# Side-chain swaps in a minibinder for a *Neisseria weaveri* periplasmic protein

Target protein, or possibly one domain of it: MKKTVFTLVAMLSAFSAPLYAESRAEILRIIERTPSEYCGIDKEEARIIRSGGNTYVLYGTSGTYDPHYKEYGGQPCSGGSGTYISHLAKLEYINGELRIVDSSLLENLNINTRFINTEGMKVNNGIWTFTNNEFANNDPNCCASKVYMNQIRLSDMKVLSRKFIGRRRY

Starting binder: MSPEVKIMAKHLRRKIKQAPPEVQEPFYESYREFLKNSNSSSRQFAFEKLQRRLDRYLFEHLGRPGYEEE

In silico complex, binder last:
Amino acid sequence: MKKTVFTLVAMLSAFSAPLYAESRAEILRIIERTPSEYCGIDKEEARIIRSGGNTYVLYGTSGTYDPHYKEYGGQPCSGGSGTYISHLAKLEYINGELRIVDSSLLENLNINTRFINTEGMKVNNGIWTFTNNEFANNDPNCCASKVYMNQIRLSDMKVLSRKFIGRRRY
Amino acid sequence: MSPEVKIMAKHLRRKIKQAPPEVQEPFYESYREFLKNSNSSSRQFAFEKLQRRLDRYLFEHLGRPGYEEE
């Protein structure tokens, strides 16, 4: 009686690198190596979004490095009270290298970027659907409790919808 | 322990207890590291990171959102 043994599945990867994508590790290395005012990034929860032929990275940063932060009562990497801040970066090939072309896509949305949630987020037809939290009256600074569902068109960062949907219990 | 840290700690423990017992210990390891942080910014970052890990796990494996609908 013969037993069929695993054959190694052939990986037919010829890299068409500029069109397909660097690995997750390569993309996160690009984010890490780019000079910034932040003390580090959350690689584990970072999300790579491919939409409309563009590459976006949603990632969180730790607090702002400022050796003069002592003058404001803090430590160099303590940043203010909002030390986890989410960013959305757009990456493009420039002269054959994948580079960040804009890491501030969230700054003009008037949403609290300390509390962007990635569980259950979707990207369909260029529309990014995700929740974020906003402070209710008397929420402690750690802990914004009002949950909104947002729909944002990635091509121009237009807010198509923002709806209060519930509360995070702390 | 400050009132705010008590709120964060309670929240994290409640979420860890929603996971199956056999996967809880790695989350408790991260929870204990969160508690060891004396720097408020490092503690907040550790809190947010662990909360996101827990929310992802609970949503992907148990279908539970991180909020209550109104």
């Amino acid at each position: 009686m013969k037993k069929t043994v695993f054959t190694l599945v052939a990986m037919l990867s010829a890299f068409s690198a500029p069109l397909y994508a660097e690995s997750r590790a390569e993309i996160l290395r690009i984010i890490e190596r780019t000079p910034s005012e932040y003390c580090g990034i959350d690689k584990e929860e970072a999300r790579i979004i491919r939409s409309g032929g563009n590459t976006y990275v949603l990632y969180g940063t730790s607090g702002t490095y400022d050796p003069h932060y002592k003058e404001y009562g803090g430590q160099p990497c303590s940043g203010g009270s909002g030390t986890y801040i989410s960013h959305l970066a757009k990456l493009e090939y420039i002269n054959g290298e994948l580079r960040i072309v804009d890491s501030s896509l969230l700054e003009n949305l008037n949403i609290n970027t300390r509390f962007i949630n990635t569980e259950g987020m979707k990207v369909n037809n260029g529309i990014w659907t995700f929740t974020n939290n906003e402070f209710a009256n008397n929420d402690p600074n750690c802990c914004a409790s009002k949950v909104y569902m947002n729909q944002i068109r990635l091509s121009d960062m237009k807010v198509l919808s923002r709806k209060f949907i519930g509360r995070r219990r702390y | 322990m400050s009132p705010e840290v008590k709120i964060m700690a309670k929240h994290l423990r409640r979420k860890i207890k929603q996971a199956p017992p056999e996967v809880q210990e790695p989350f408790y390891e991260s929870y204990r590291e969160f508690l060891k942080n004396s720097n408020s910014s490092s503690r907040q970052f550790a809190f947010e990171k662990l909360q996101r890990r827990l929310d992802r796990y609970l949503f992907e494996h148990l279908g539970r959102p991180g909020y209550e609908e109104e």

All structures and binding outcomes here were predicted by computation, and none was measured.

## Round 1: Arg14Asn/Tyr67Met

The starting binder served as the first reference. Its Arg14, in helix 1, lay against target Arg169 and hydrogen-bonded to that residue's backbone, while Tyr67, in the C-terminal tail, rested on target Val147 and Ile165.

The modelled interaction got weaker, and both swaps were dropped. Met67 kept the same hydrophobic partners, but Asn14 made no lasting contact, perhaps because it was too short to reach.

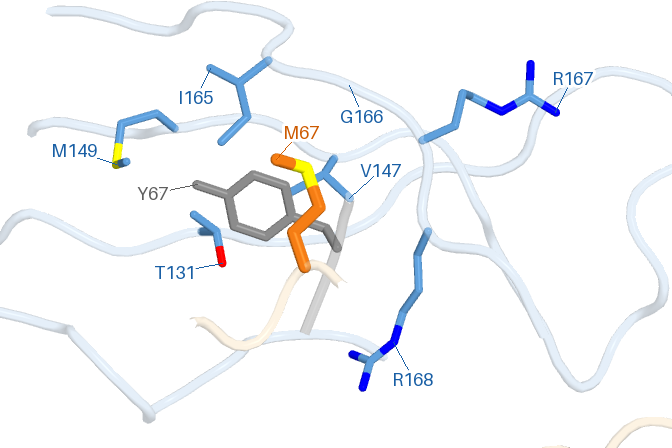
Tyr67Met near target Val147 and Ile165, with the old side chain gray, the new one orange and target residues blue. Only one of the repeated predictions is pictured each time, with dashes for its possible hydrogen bonds; some don't hold up in repeat predictions, and the text doesn't count them.

## Round 2: Gln44Glu/Glu70Tyr

Gln44, in helix 3, touched target Cys142 and hydrogen-bonded to its backbone. The terminal Glu70 lay along target Phe164, Gly166 and Arg167, forming a salt bridge with the arginine and a backbone hydrogen bond with Ile165.

This variant was expected to be a weaker binder and was discarded. Glu44 shifted to target Ser81 and Gly82. Tyr70 retained Phe164 and the backbone bond but, being uncharged, lost the salt bridge. Either swap could have been responsible.

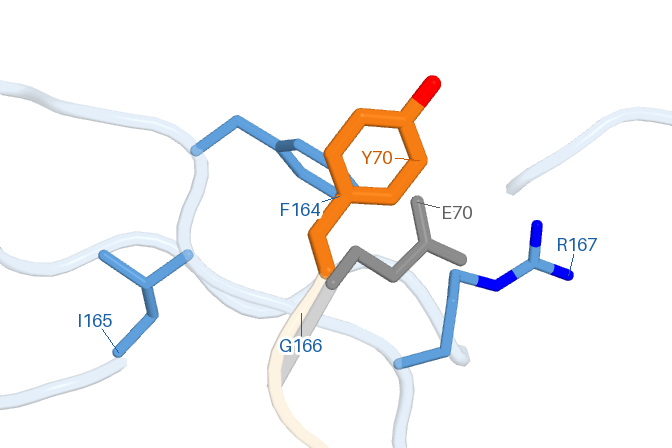
Glu70Tyr beside target Phe164, Ile165, Gly166 and Arg167.

## Round 3: Gln44Leu/Arg52Thr

Gln44 was replaced along with Arg52, also in helix 3, which leaned on target Glu45 and Tyr84 and hydrogen-bonded to the backbone of Arg114 and Ile116.

The modelled interaction weakened sharply, so the reference stood. Leu44 still touched Cys142 but could not form the hydrogen bond, and Thr52 retained only Glu45. A short, branched side chain probably could not span the distance to Tyr84 and the backbone beyond.

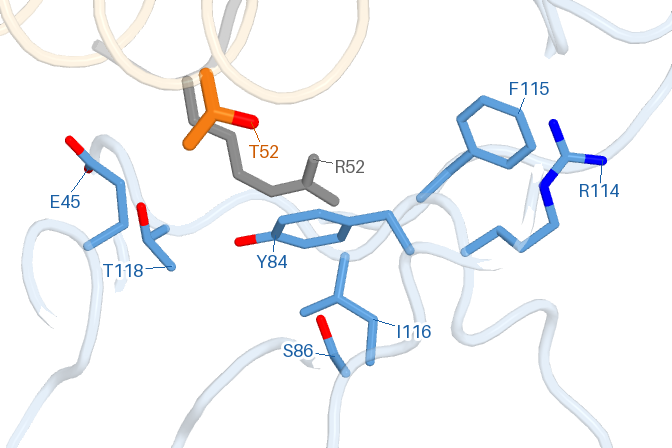
Arg52Thr with target Glu45, Tyr84, Arg114 and Ile116.

## Round 4: Asn39Asp/Arg52Lys

The binder's loop residue Asn39 only grazed target Gln75 and Ser78, whereas Arg52 reached Glu45, Tyr84 and the backbone of Arg114 and Ile116.

The modelled interaction got stronger, and this design became the reference. Asp39 had no steady partner. Lys52 kept Glu45, Tyr84 and the bond to Ile116, suggesting that a long chain with a positive, hydrogen-donating tip suited this site. No new contact explained the gain, and neither swap could be credited alone.

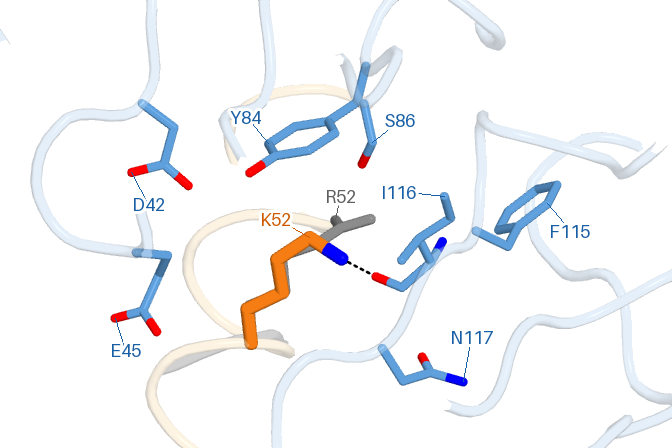
Arg52Lys among target Glu45, Tyr84 and Ile116.

## Round 5: Gln44Lys/Tyr67Val

In the new reference, Gln44 touched target Ser81 as well as bonding to Cys142, and Tyr67 still covered Val147 and Ile165.

Predicted binding hardly changed, and the reference was retained. Lys44 hydrogen-bonded to target Asn141, though it came near the like-charged Arg114. Val67 touched target Asn117, Val147 and Arg168, and its backbone bonded to Glu119. These contacts may have offset those lost, including bonds from helix 1 to target Arg169.

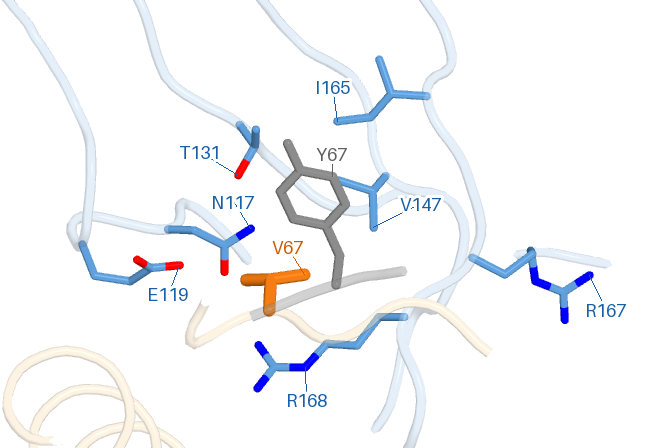
Tyr67Val with target Asn117, Glu119, Val147 and Arg168.

## Round 6: Ser40Glu/Gln44Asn

Ser40, in helix 3, brushed target Gly80 and Ser81. One turn along, Gln44 held its bond to Cys142.

The variant was expected to bind about as well as the reference and was not adopted. Glu40 remained peripheral, and the shorter Asn44 only skimmed target Ser81 and Gly82. The bond from position 44 to Cys142 thus appeared dispensable.

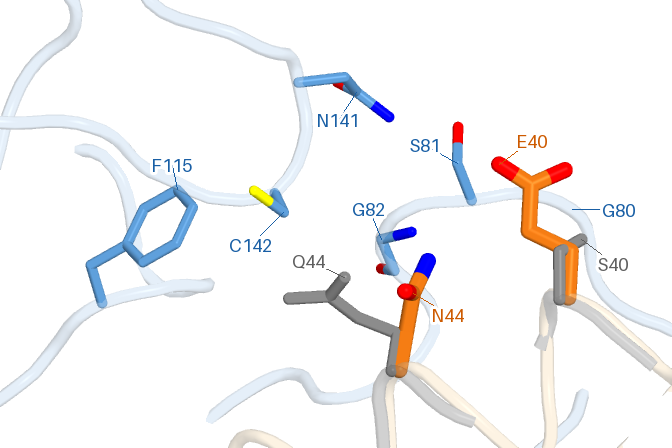
Ser40Glu/Gln44Asn near target Ser81, Gly82, Asn141 and Cys142.

## Round 7: Glu68Tyr/Glu69Asn

In the tail, Glu68 made a backbone-to-backbone hydrogen bond with target Arg167, and Glu69 had only glancing contact with Ile165 and Gly166.

The modelled interaction held level, leaving the reference in place. Tyr68 found no steady partner, and Asn69 just reached target Arg169. Elsewhere, binder Lys49 gained salt bridges to target Asp42 and Glu44, which may have compensated.

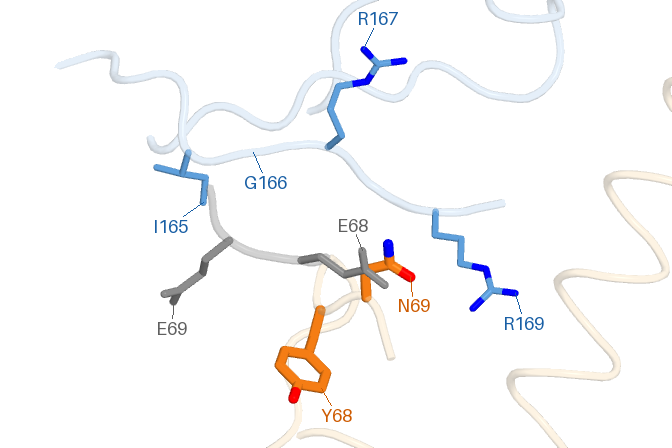
Glu68Tyr/Glu69Asn alongside target Ile165, Gly166, Arg167 and Arg169.

## Round 8: Gln44Leu/Tyr67Leu

Leucine replaced both Gln44, which touched target Ser81 and Cys142, and Tyr67, which sat on Val147 and Ile165.

A much weaker binder was predicted, and it was set aside. Leu44 touched only Ser81, while Leu67 left the hydrophobic patch and merely grazed target Arg167 and Arg168. Losing the patch was a plausible cost, but Leu44 had also featured in the large decline of round 3 and may have contributed.

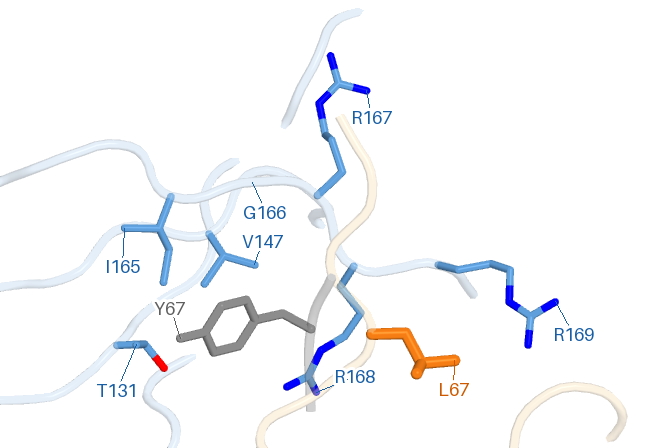
Tyr67Leu with target Val147, Ile165, Arg167 and Arg168.

## Round 9: Lys49Gln/Lys52Leu

Both lysines projected from helix 3. Lys49 lay against target Asp42, and Lys52 met Glu45, Tyr84 and the Ile116 backbone.

The modelled interaction got weaker, so both lysines stayed. Gln49 hydrogen-bonded to Asp42, and Leu52 preserved the contacts with Glu45 and Tyr84 but lost the bond to Ile116. That loss, or the removal of two positive charges beside an acidic patch, probably accounted for the decline.

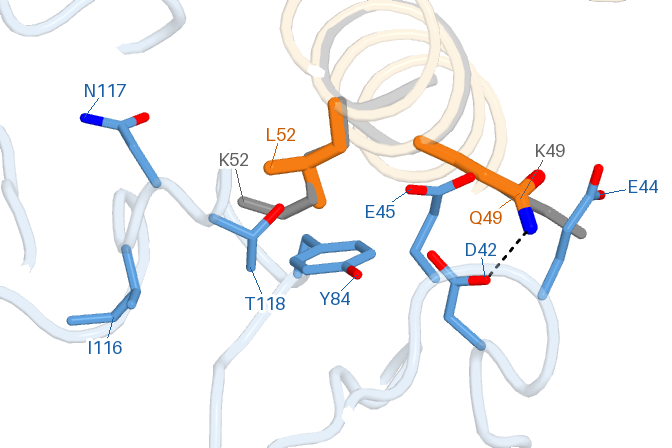
Lys49Gln/Lys52Leu facing target Asp42, Glu45, Tyr84 and Ile116.

## Round 10: Arg14Leu/Glu68Phe

Arg14 hydrogen-bonded to the backbone of target Arg169 despite their like charges, and the backbone of Glu68 paired with that of Arg167.

Predicted binding became far weaker, and neither swap was kept. Leu14 lost contact, Phe68 scarcely touched target Ile165 and Gly166, and binder Glu70 lost its salt bridge to Arg167. Since an aromatic residue at 68 had been tolerated in round 7, losing Arg14 seemed the likelier cause, consistent with round 1.

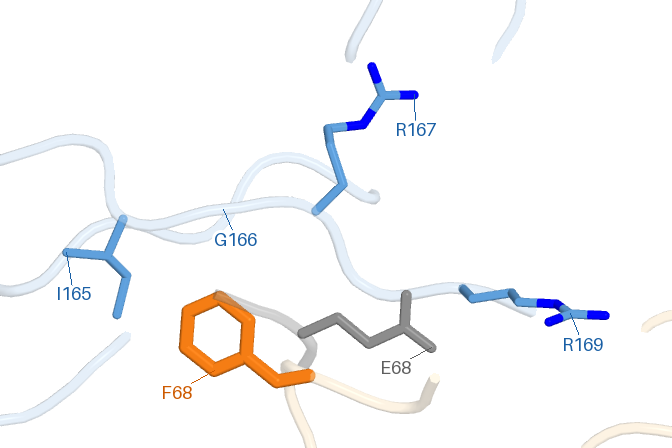
Glu68Phe near target Ile165, Gly166, Arg167 and Arg169.

## Round 11: Val5Ala/Ser41Gly

Val5, in helix 1, had no lasting contact with the target. Ser41, early in helix 3, touched target Thr83 and bonded to it through the binder's backbone.

The result was expected to be a stronger binder and took over as the reference. Ala5 stayed out of the interface, while Gly41 formed a backbone-to-backbone hydrogen bond with target Gly79. Removing the side chain may have eased the fit against this glycine-rich loop, although an indirect effect of Ala5 could not be excluded.

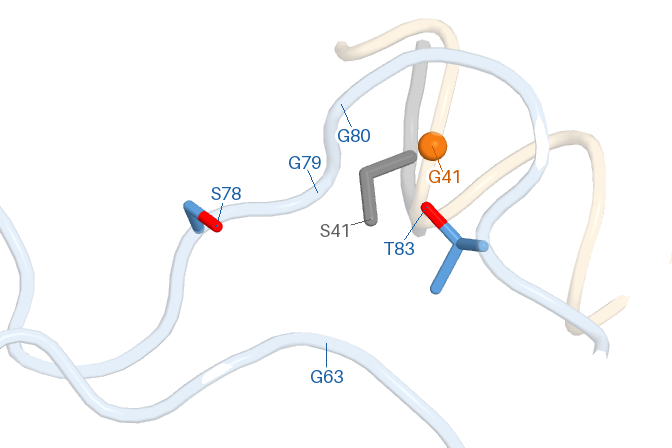
Ser41Gly beside target Ser78, Gly79, Gly80 and Thr83.

## Round 12: Gln51Met/Glu70Ser

Gln51, in helix 3, lay against target Arg168 and hydrogen-bonded to it. In this reference, Glu70 touched target Phe164 and paired with the Ile165 backbone.

The modelled interaction was essentially unchanged, and the swaps were not carried forward. Met51 lay on target Arg168 and Tyr170, possibly making up in nonpolar contact for the missing hydrogen bond. Ser70 lost Phe164 but preserved the backbone pairing, which needs no particular side chain.

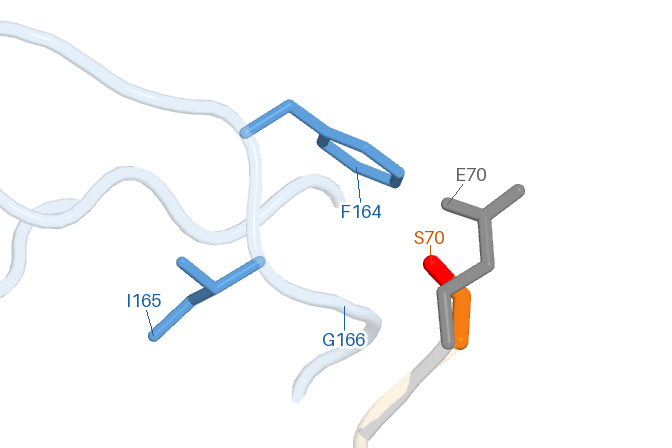
Glu70Ser with target Phe164, Ile165 and Gly166.

## Round 13: Gln51Glu/Glu70Val

The same positions changed again: Gln51, the partner of target Arg168, and Glu70, the partner of Phe164 and Ile165.

A weaker binder was predicted, and the reference remained. Glu51 formed a salt bridge with Arg168, but Val70 lost the backbone bond while lying against target Phe164, Ile165 and Gly166. That loss may have outweighed the new charge pair, or Glu51 may have crowded the binder's similarly charged Glu48 and Asp55.

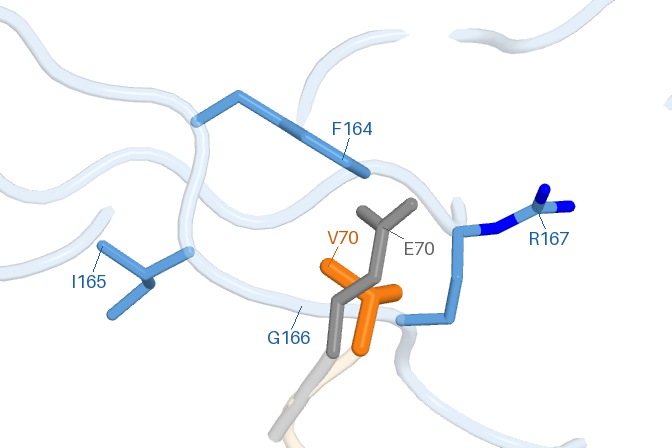
Glu70Val against target Phe164, Ile165 and Gly166.

## Round 14: Gln51Leu/Glu70Gln

These swaps removed the amide with which Gln51 bonded to target Arg168 and the side-chain charge of Glu70, next to Phe164.

The modelled interaction grew neither stronger nor weaker, and the reference was kept. Leu51 still leaned on Arg168, and Gln70 maintained both the Phe164 contact and the Ile165 bond. Apparently neither the side-chain hydrogen bond at 51 nor the charge at 70 was essential.

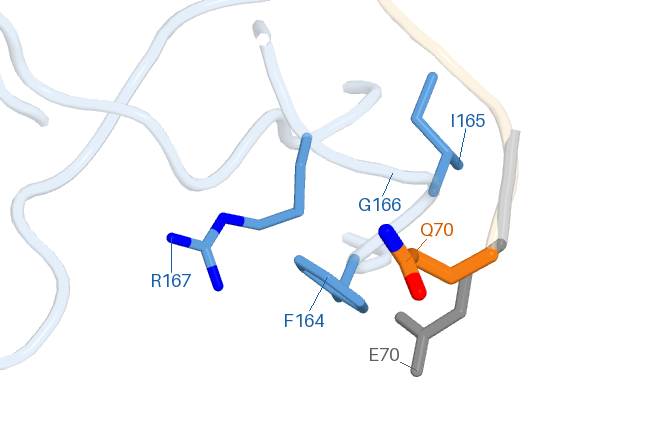
Glu70Gln next to target Phe164, Ile165 and Gly166.

## Round 15: Ser42Tyr/Lys52Val

Ser42, in helix 3, made only light contact with target Gly79, while Lys52 engaged Glu45, Tyr84 and Ile116.

This design was expected to be a much weaker binder and was discarded. Tyr42 gained a hydrogen bond to the backbone of target Cys77, but Val52 retained only Glu45. The pattern echoed Thr52 and suggested that a short, branched residue at 52 was the main liability.

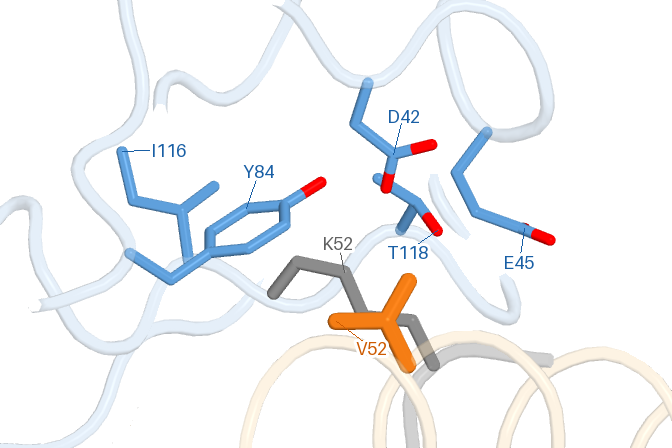
Lys52Val with target Glu45, Tyr84 and Ile116.

## Round 16: Gln44Thr/Glu70Gly

Gln44 bonded to target Cys142, and Glu70 rested on Phe164 while pairing with Ile165.

The modelled interaction weakened, and both swaps were rejected. Thr44 only brushed target Gly82 and Tyr84, and Gly70 kept just its backbone bond. Similar losses had been tolerated with Asn44 and Ser70, so the contacts alone did not explain the result. Threonine's poor helix propensity or glycine's flexibility might have contributed.

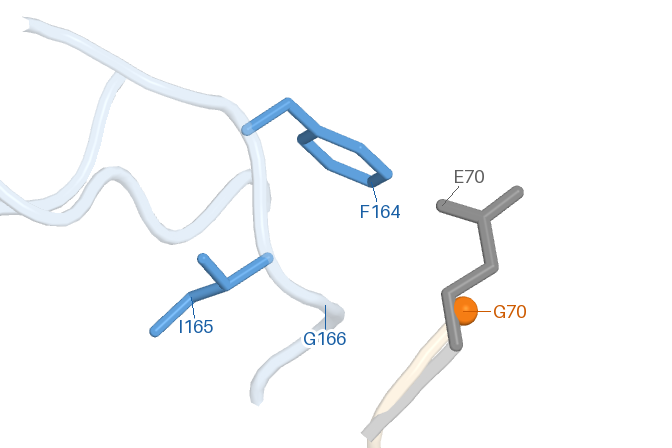
Glu70Gly near target Phe164, Ile165 and Gly166.

## Round 17: Ser42Leu/Asp55Glu

Ser42 skimmed target Gly79. Farther along helix 3, Asp55 formed a salt bridge with target Arg168 while lying against the like-charged Glu119.

Predicted binding stayed about the same, as did the reference. Leu42 grazed target Cys77, and Glu55 remained beside Glu119 but lost the salt bridge. That bridge seemed expendable, although a new hydrogen bond from binder Asp39 to target Ser78 may have masked a cost.

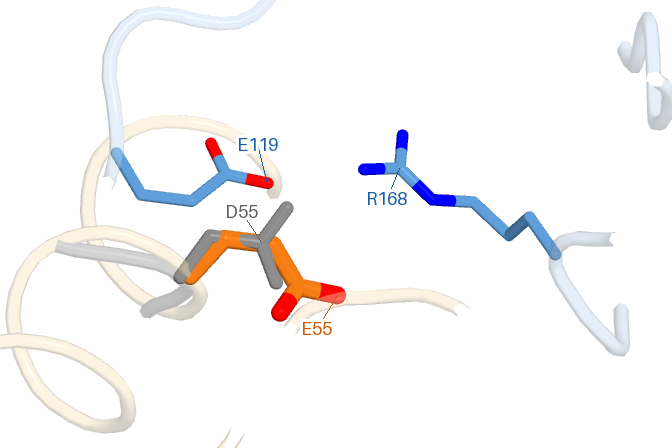
Asp55Glu with target Glu119 and Arg168.

## Round 18: Gln44Arg/Glu48Leu

Gln44 contacted target Cys142, and Glu48, one helical turn away, lay on Tyr84.

The variant was expected to match the reference and did not replace it. Like Lys44 before it, Arg44 bonded to target Asn141 while approaching the positive Arg114. Leu48 touched both Tyr84 and Phe115, so this aromatic surface appeared to accept a nonpolar partner, though with no net gain.

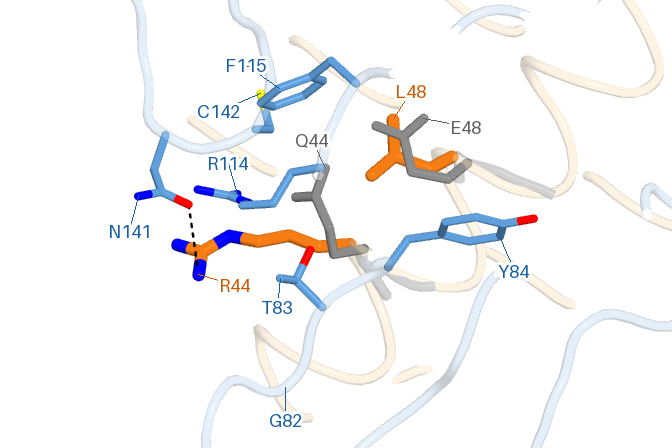
Gln44Arg/Glu48Leu among target Tyr84, Arg114, Phe115, Asn141 and Cys142.

## The design carrying Val5Ala/Asn39Asp/Ser41Gly/Arg52Lys

The best design combined the swaps of rounds 4 and 11. It was expected to be a stronger binder than the starting sequence, and its interface was predicted with confidence.

Final binder: MSPEAKIMAKHLRRKIKQAPPEVQEPFYESYREFLKNSDSGSRQFAFEKLQKRLDRYLFEHLGRPGYEEE

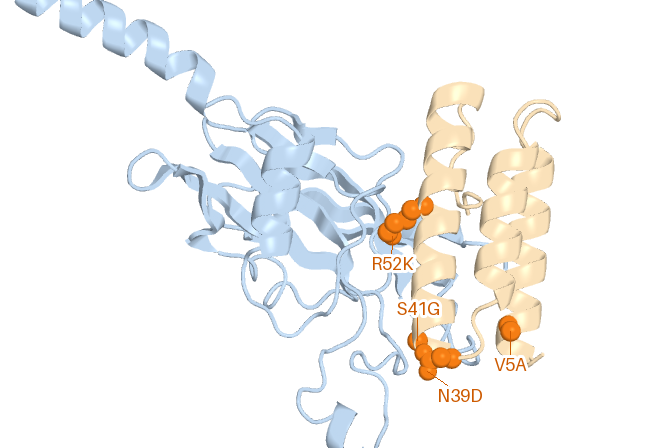
The final complex, with the target pale blue, the binder pale orange and the side chains that differ from the start shown as orange spheres.

## What the target wants from a binder

Because swaps came in pairs, preferences at single positions remained inferences. The predictions most clearly favored a long, positive side chain at binder position 52, able to touch target Glu45 and Tyr84 and bond to the Ile116 backbone. Lysine or arginine served, whereas leucine accompanied a decline and threonine or valine a large one. They also favored arginine at 14, reaching the target's C-terminal backbone, and glycine at 41, against the Gly79 loop.

In the binder's tail, the predictions favored keeping position 67 on target Val147, as tyrosine and valine did, although methionine showed that this contact was no guarantee. Position 70 did best with glutamate, glutamine or serine and an intact backbone bond to Ile165. Position 44 tolerated glutamine, asparagine, lysine and arginine, and position 51 accepted neutral side chains that lay along target Arg168. Best avoided were the residues seen only in designs predicted to be weaker, notably leucine, glutamate or threonine at 44, glutamate at 51, leucine at 67, and tyrosine, valine or glycine at 70.

Other contacts were never varied, so their preferences stayed untested. Binder Glu4, Ile7 and Met8 met the target's Pro140–Cys142 loop, His11 lay on Arg168 and Tyr170, Phe45 nestled among Asp42, Thr61, Ser62 and Tyr84, Arg56 paired with Glu45, and Phe59 covered Glu119 and Gly120. Overall, the predictions favored positive side chains toward the target's acidic loop and hydrogen bonds to its exposed backbone, while extra hydrophobic bulk brought no expected gain in binding.